# Nanobody design review: a MIP18 family-like protein

The target is a MIP18 family-like domain-containing protein from Skermanella, and the sequence here may be one domain of it.

Target sequence: MTPNTPEAAAWDALTQVIDPETELSIVNMGLVYDIDGTPDGLLVRLTLTHPSCPMGELIVQQAEKALAAISTPACSARIELTFDPPWTPDLITPEGRRQLDRAGD

Starting nanobody: EVQLVESGGGLVQPGGSLRLSCAASGFAFDGSHMSWVRQAPGKGLEWVATIWYNGSNIDYVDSVKGRFTISRDNAKKSLYLQMNSLRAEDTAVYYCARVRPANREIAYRGQGTLVTVSS

Computed backbone of the complex, before any changes:
């Protein structure tokens, strides 16, 4: 599937950002809550498993880097870090759950 | 202008099949997770199935697992629901929707297509 919109490209780009604690993509961890088109570009709503997550700054920086790589003059992306609602393990995708099961042996 | 137009509903006997379609325009369909939701007469909305923007990660409400199949064609900006082994309790207006997963808010939906399962 080839992305035709900035939103699709952003989902694809963020899939490559890895949570170092789980080795899962942040998308498969359920940390990307939304990607919305706005007049100014894209708004990405991102969360972390806990507000005090020690890897939080790294994850945000890697997400910003991934989004910068797909940005154009006509469409840039920004991240809103939010904990409302709080993340729960139920947000892990079926693919993420399968990967966790394989990693746990 | 966002438009979601459902079609394919009708009257069908129990055990029968229908295929619903949804034509989307006015938003980034290939960047949106899409859902079917339904409303039985006199009831609230019930989530039926979700498919991710790229066709990965598919999930269904337990009552339709094994009978319904959600799919999408991003090139045609279309969402589908294949409904097999229909039962009277599947009678509802079916809506194509974009649902925001984190807060489960419906961002957009169409006007719906009626499915009646009756002898």
């Amino acid at each position: 599937m080839t992305p035709n919109t900035p939103e699709a490209a952003a989902w694809d780009a963020l899939t490559q950002v890895i949570d170092p604690e789980t080795e899962l993509s942040i998308v498969n961890m359920g940390l990307v809550y939304d990607i919305d088109g706005t007049p100014d570009g894209l708004l990405v709503r991102l969360t972390l498993t806990h507000p005090s997550c020690p890897m939080g700054e790294l994850i945000v920086q890697q997400a910003e880097k991934a989004l910068a790589a797909i940005s154009t003059p006509a469409c840039s992306a920004r991240i809103e870090l939010t904990f409302d609602p709080p993340w729960t393990p139920d947000l892990i995708t079926p693919e993420g759950r399968r990967q966790l099961d394989r990693a746990g042996d | 202008e966002v438009q979601l137009v459902e079609s394919g509903g009708g009257l069908v006997q129990p055990g029968g099949s229908l295929r619903l379609s949804c034509a989307a325009s006015g938003f980034a369909f290939d960047g949106s997770h899409m859902s079917w939701v339904r409303q039985a007469p006199g009831k609230g909305l019930e989530w039926v199935a979700t498919i991710w923007y790229n066709g990965s990660n598919i999930d269904y409400v337990d009552s339709v697992k094994g009978r319904f199949t959600i799919s999408r064609d991003n090139a045609k900006k279309s969402l589908y629901l294949q409904m097999n082994s229909l039962r009277a309790e599947d009678t509802a207006v079916y809506y194509c929707a974009r649902v925001r997963p984190a807060n489960r808010e419906i961002a957009y939906r169409g006007q719906g297509t009626l499915v009646t399962v009756s002898s």

The site spans the target's N-terminal loop and adjoining helix (T2 to T15), N28, a strand bearing Y33, D34 and D36, and a later stretch from P85 to R98. Numbering is sequential along each chain and follows no antibody scheme. All structures and outcomes come from computation, with none measured in the lab.

## 1. D30V and N54S

Changing D30V in CDR1 and N54S in CDR2 is expected to hurt greatly. Binder D30 had packed against target T5 and hydrogen-bonded to it and the N4 backbone, while N54 had no steady partner. The variant has no reliable placement, plausibly because valine cannot form those bonds. The start remains the working design.

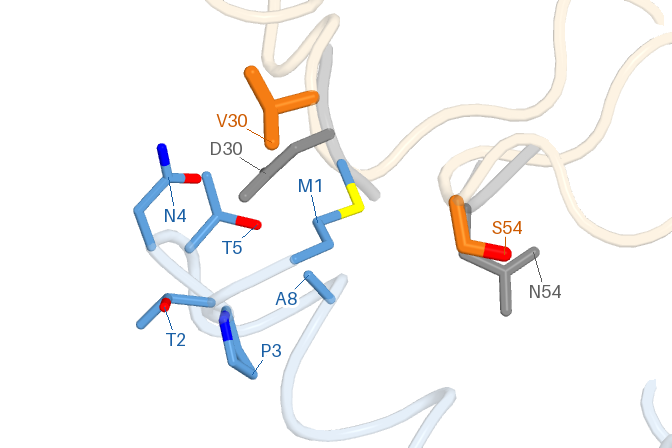
D30V and N54S near target N4, T5 and A8, with old side chains gray, new ones orange and target residues blue. The close-ups each come from a single predicted structure, whose polar contacts are dashed; only those that persist from model to model count as bonds in the text.

## 2. D30G and N54Y

D30G with N54Y comes out far behind in the prediction, again without a dependable pose. Glycine removes the side chain that held target N4 and T5, though the bulky tyrosine may share the blame.

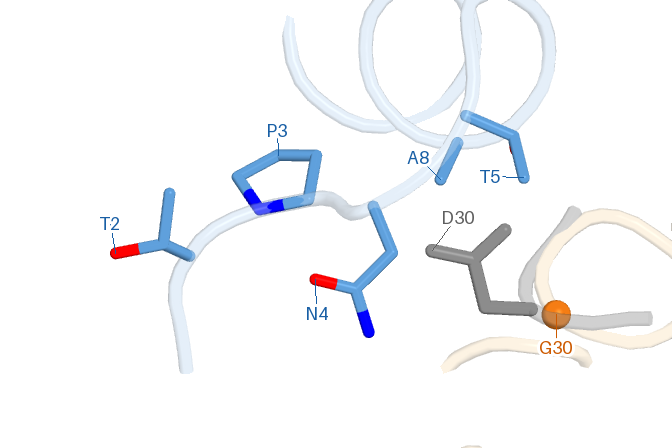
D30G beside target N4, T5 and A8.

## 3. R98N and R100F

The CDR3 changes R98N and R100F underperform in silico. Both arginines had formed salt bridges with target D36; binder R98 also bonded to the I35 backbone, and R100 paired with D34. Asparagine finds no steady partner and phenylalanine merely rests on D34, suggesting that this acidic strand prefers some positive charge opposite it.

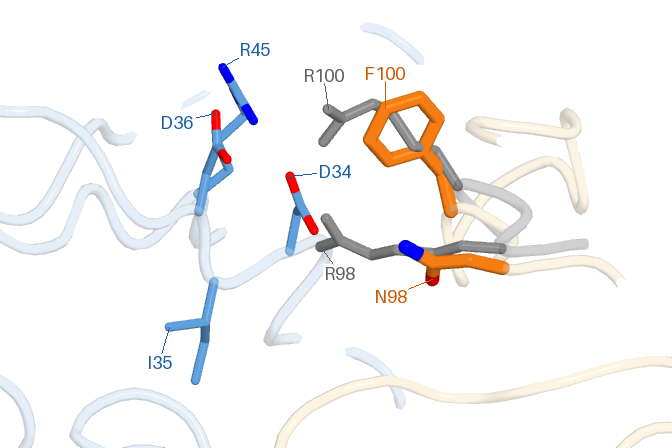
R98N and R100F facing target D34, I35, D36 and R45.

## 4. S56R and P101G

Together, S56R and P101G are computed to be favorable. Where serine had no lasting contact, binder R56 forms a salt bridge with target E95. Binder P101 only grazed target Y33, whereas G101 makes a backbone-to-backbone hydrogen bond with it, perhaps because glycine offers the flexibility and amide hydrogen that proline lacks. Binder R100 also settles against D34. Either change could explain the gain, and both enter the working design.

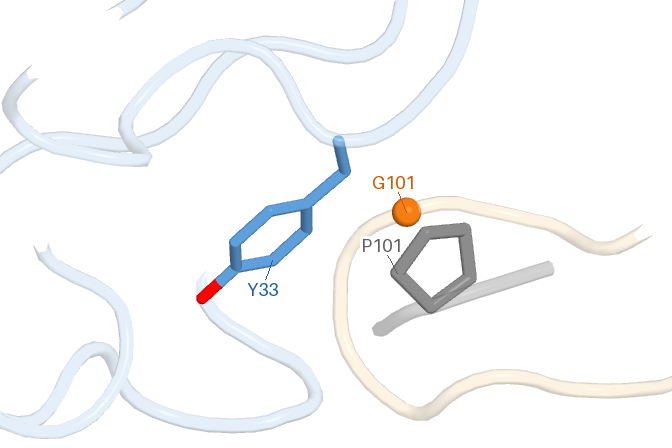
P101G next to target Y33.

## 5. D30T and R56K

Pairing D30T with R56K is computed to be strongly unfavorable. Threonine loses the hydrogen bonds to target N4 and T5 and only brushes T5 and A8. Lysine keeps the positive charge but drops the bridge to target E95, and binder N57 stops packing against T93. Both CDR1 and CDR2 lose contacts, so the cost cannot be assigned from this round alone.

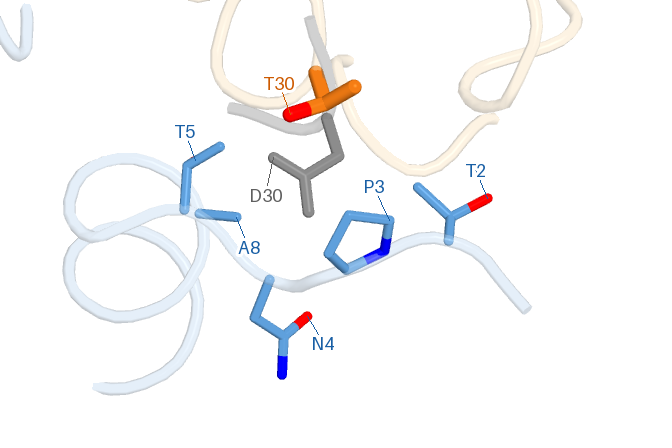
D30T with target N4, T5 and A8.

## 6. D30V and R56D

D30V plus R56D underperforms badly in silico, and the model cannot place the nanobody with confidence. Valine lacks the polar group that bonded to target N4 and T5, while aspartate at 56 would probably repel target E95, the arginine's former partner.

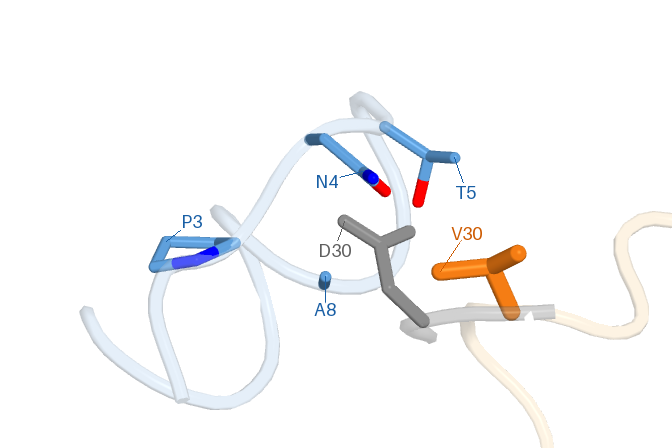
D30V near target P3, N4, T5 and A8.

## 7. A28I and D30G

With A28I and D30G, the design falls far behind in the prediction. Binder A28 had fitted against target T5 and E7, beside the hydrogen bonds from D30. Isoleucine may crowd that spot as glycine gives up the bonds, but there is no trustworthy pose to confirm this.

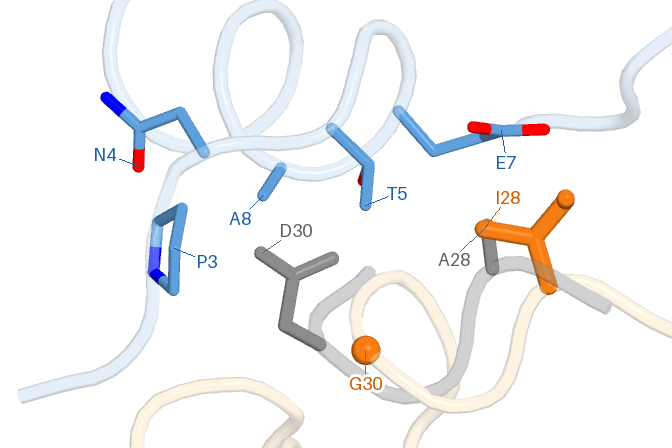
A28I and D30G alongside target N4, T5, E7 and A8.

## 8. A102P

The single change A102P is expected to help. Alanine touched only target Y33, whereas proline lies against Y33, P85 and L91. Its ring probably fills this nonpolar patch better and may stiffen CDR3. Elsewhere, binder Y53 gains packing against target D12. P102 joins the working design.

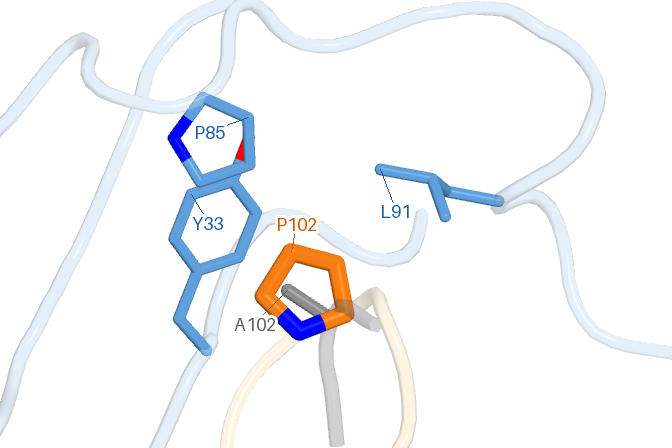
A102P among target Y33, P85 and L91.

## 9. Y53F and G101A

Y53F combined with G101A comes out behind in the prediction. Phenylalanine still rests on target W11 but loses the packing and hydrogen bond with D12, and binder N57 loses its bond to the E95 backbone. A101 keeps the backbone bond to target Y33 and adds packing, so the missing tyrosine hydroxyl is the likelier cause, although it is not isolated.

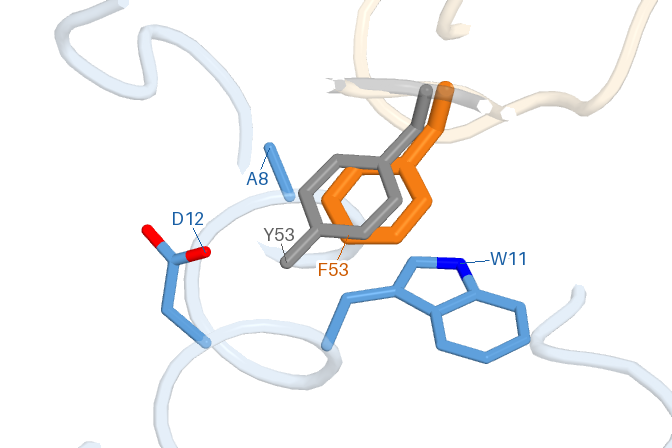
Y53F opposite target A8, W11 and D12.

## 10. W52M and Y53K

The CDR2 changes W52M and Y53K are expected to hurt severely. Binder W52 had lain against target V27 and T93, and Y53 against W11 and D12. No convincing pose emerges; one possible reason is that lysine poorly replaces a ring resting on W11.

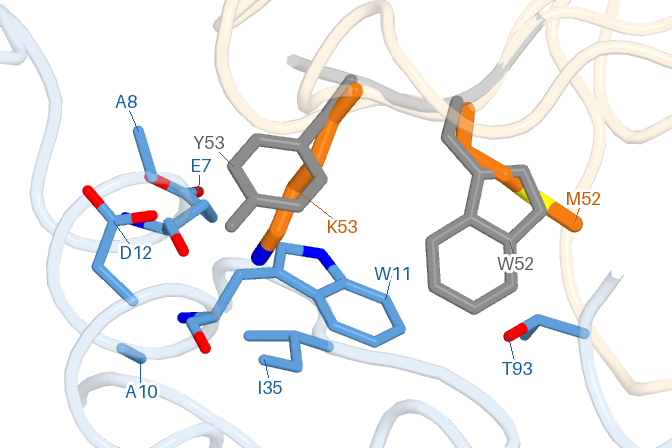
W52M and Y53K laid onto the earlier design's pose, near target W11, D12 and T93.

## 11. R56K and R98K

Making R56K and R98K leaves the prediction about level, and the working design stands. The salt bridges to target E95 and D36 both disappear, with K56 just grazing the target's own R98. The contacts do not explain why this costs so little. Neither bridge appears essential, which points toward D30T as the main problem in round 5.

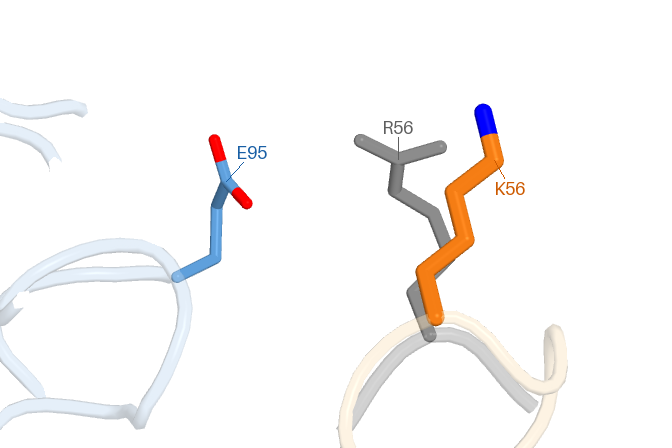
R56K near target E95.

## 12. P102A and N103T

P102A with N103T is computed to be unfavorable. Alanine leaves the target's Y33, P85 and L91 patch for G30 and the V32 backbone. T103 covers Y33 and P85, where asparagine only skimmed P85. This apparent shift of CDR3 comes with losses in CDR2: the R56 bridge to target E95 and the N57 packing against T93.

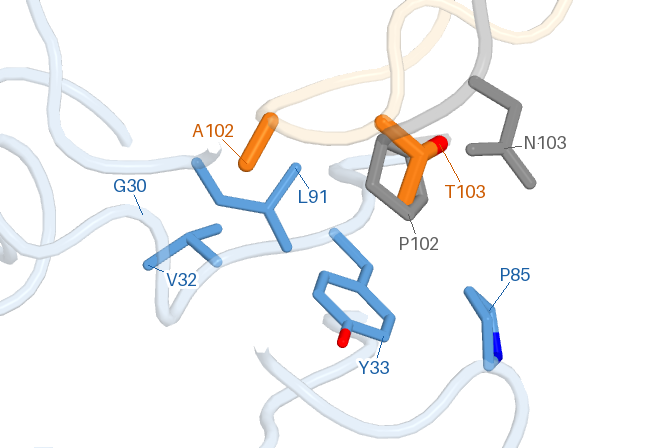
P102A and N103T with target G30, V32, Y33, P85 and L91.

## 13. D30S and P102A

D30S and P102A underperform by a wide margin in silico. Serine loses the bonds to target N4 and T5, and alanine retains only L91 of the proline's partners. Binder Y53 and N57 also lose packing, though D59 gains some against target P94. Since P102A simply undoes round 8, the larger drop suggests that serine is a poor substitute for D30.

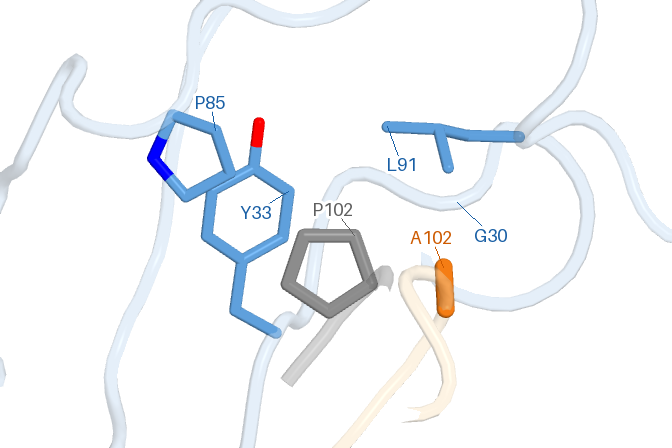
P102A beside target G30, Y33, P85 and L91.

## 14. W52S and R100K

W52S with R100K comes out ahead in the prediction. Serine gives up the tryptophan's packing against target V27 and T93, which is evidently dispensable. K100 keeps the salt bridge to target D36 and rests against D34, without the arginine's close approach to target R45. Relief of that repulsion may explain the gain, though neither change is tested alone. Binder D30 also gains packing against A8, and both changes are carried forward.

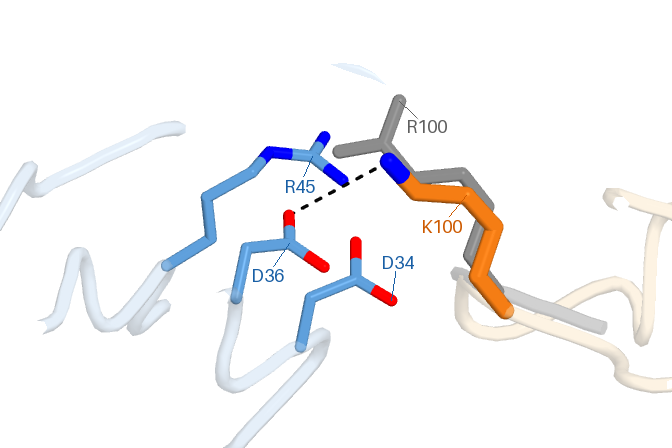
R100K facing target D34, D36 and R45.

## 15. R56Y and N57Y

Introducing R56Y and N57Y is computed to be highly unfavorable. Y56 trades the salt bridge with target E95 for a hydrogen bond and packing. Binder N57 had hydrogen-bonded to target N28, T93 and the E95 backbone, whereas Y57 only leans on P94. The large ring probably cannot fit where the small amide did.

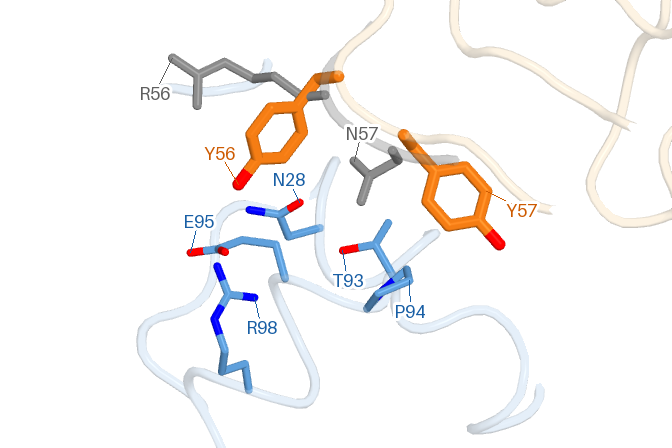
R56Y and N57Y around target N28, T93, P94 and E95.

## 16. D30I and N57T

D30I together with N57T is expected to hurt a great deal, and the variant has no credible placement. Isoleucine cannot reproduce the bonds to target N4 and T5, and threonine may be too short to link N28, T93 and E95.

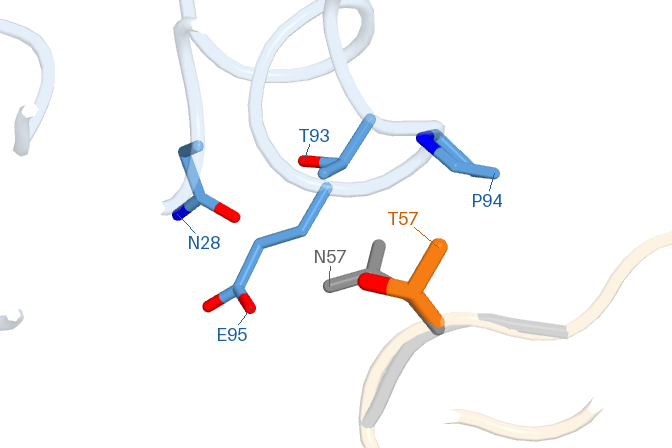
N57T laid onto the earlier design's pose, with target N28, T93, P94 and E95.

## 17. Y53F and N57Y

Y53F and N57Y come out far behind in the prediction. The new rings retain packing against target W11 and P94 respectively, but the hydrogen bonds to D12, N28, T93 and E95 vanish. Nonpolar contact alone seems insufficient here.

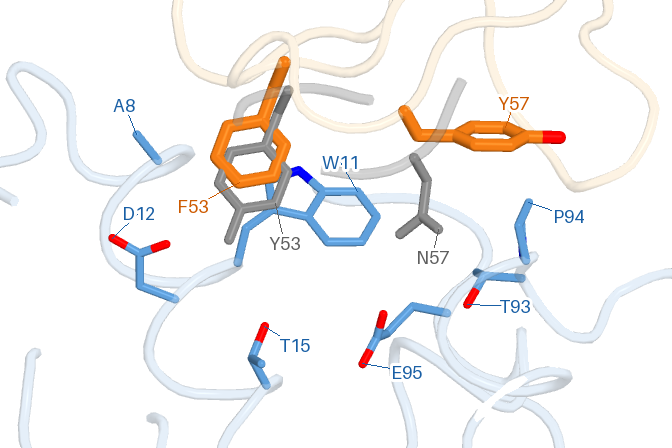
Y53F and N57Y with target W11, D12, T93, P94 and E95.

## The best design

The working design from round 14 is the best of the series and far outperforms the start in silico, with a confidently modelled interface. It carries W52S, S56R, R100K, P101G and A102P.

Final sequence: EVQLVESGGGLVQPGGSLRLSCAASGFAFDGSHMSWVRQAPGKGLEWVATISYNGRNIDYVDSVKGRFTISRDNAKKSLYLQMNSLRAEDTAVYYCARVKGPNREIAYRGQGTLVTVSS

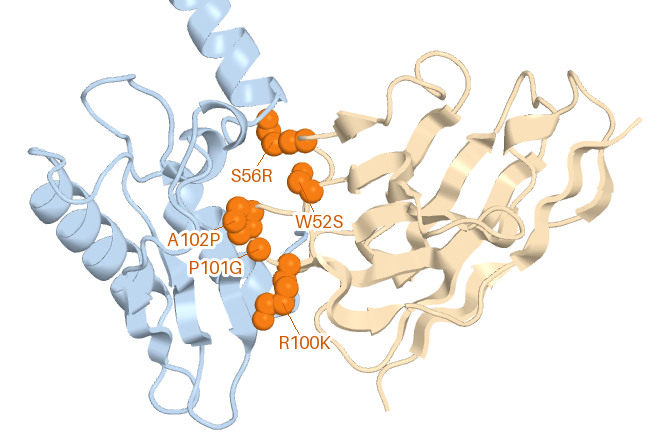
The whole final complex, with the target pale blue, the binder pale orange and side chains that differ from the start as orange spheres.

## What this target wants

In CDR1, the predictions favor aspartate at 30, hydrogen-bonded to target N4 and T5. Every variant that replaces it falls far behind, although each also carries a second change. Nearby, binder A28 meets target T5 and E7, while G31 and H33 meet W11.

In CDR2, they favor side chains that combine packing with hydrogen bonds: tyrosine at 53 for target W11 and D12, and asparagine at 57 for N28 and the T93 to E95 stretch. Arginine at 56 reaches target E95 but seems less critical, and position 52 needs no large ring.

In CDR3, they favor lysine at 100, paired with target D36 and clear of R45. Glycine at 101 offers its backbone to the strand, bonding to D34 in the final model. Proline at 102, against target Y33, P85 and L91, is the only gain traced to a single change.

The predictions argue against nonpolar or small neutral residues at 30, losing the hydroxyl at 53, a bulky ring at 57, and removing the positive charge from binder positions 98 and 100 together.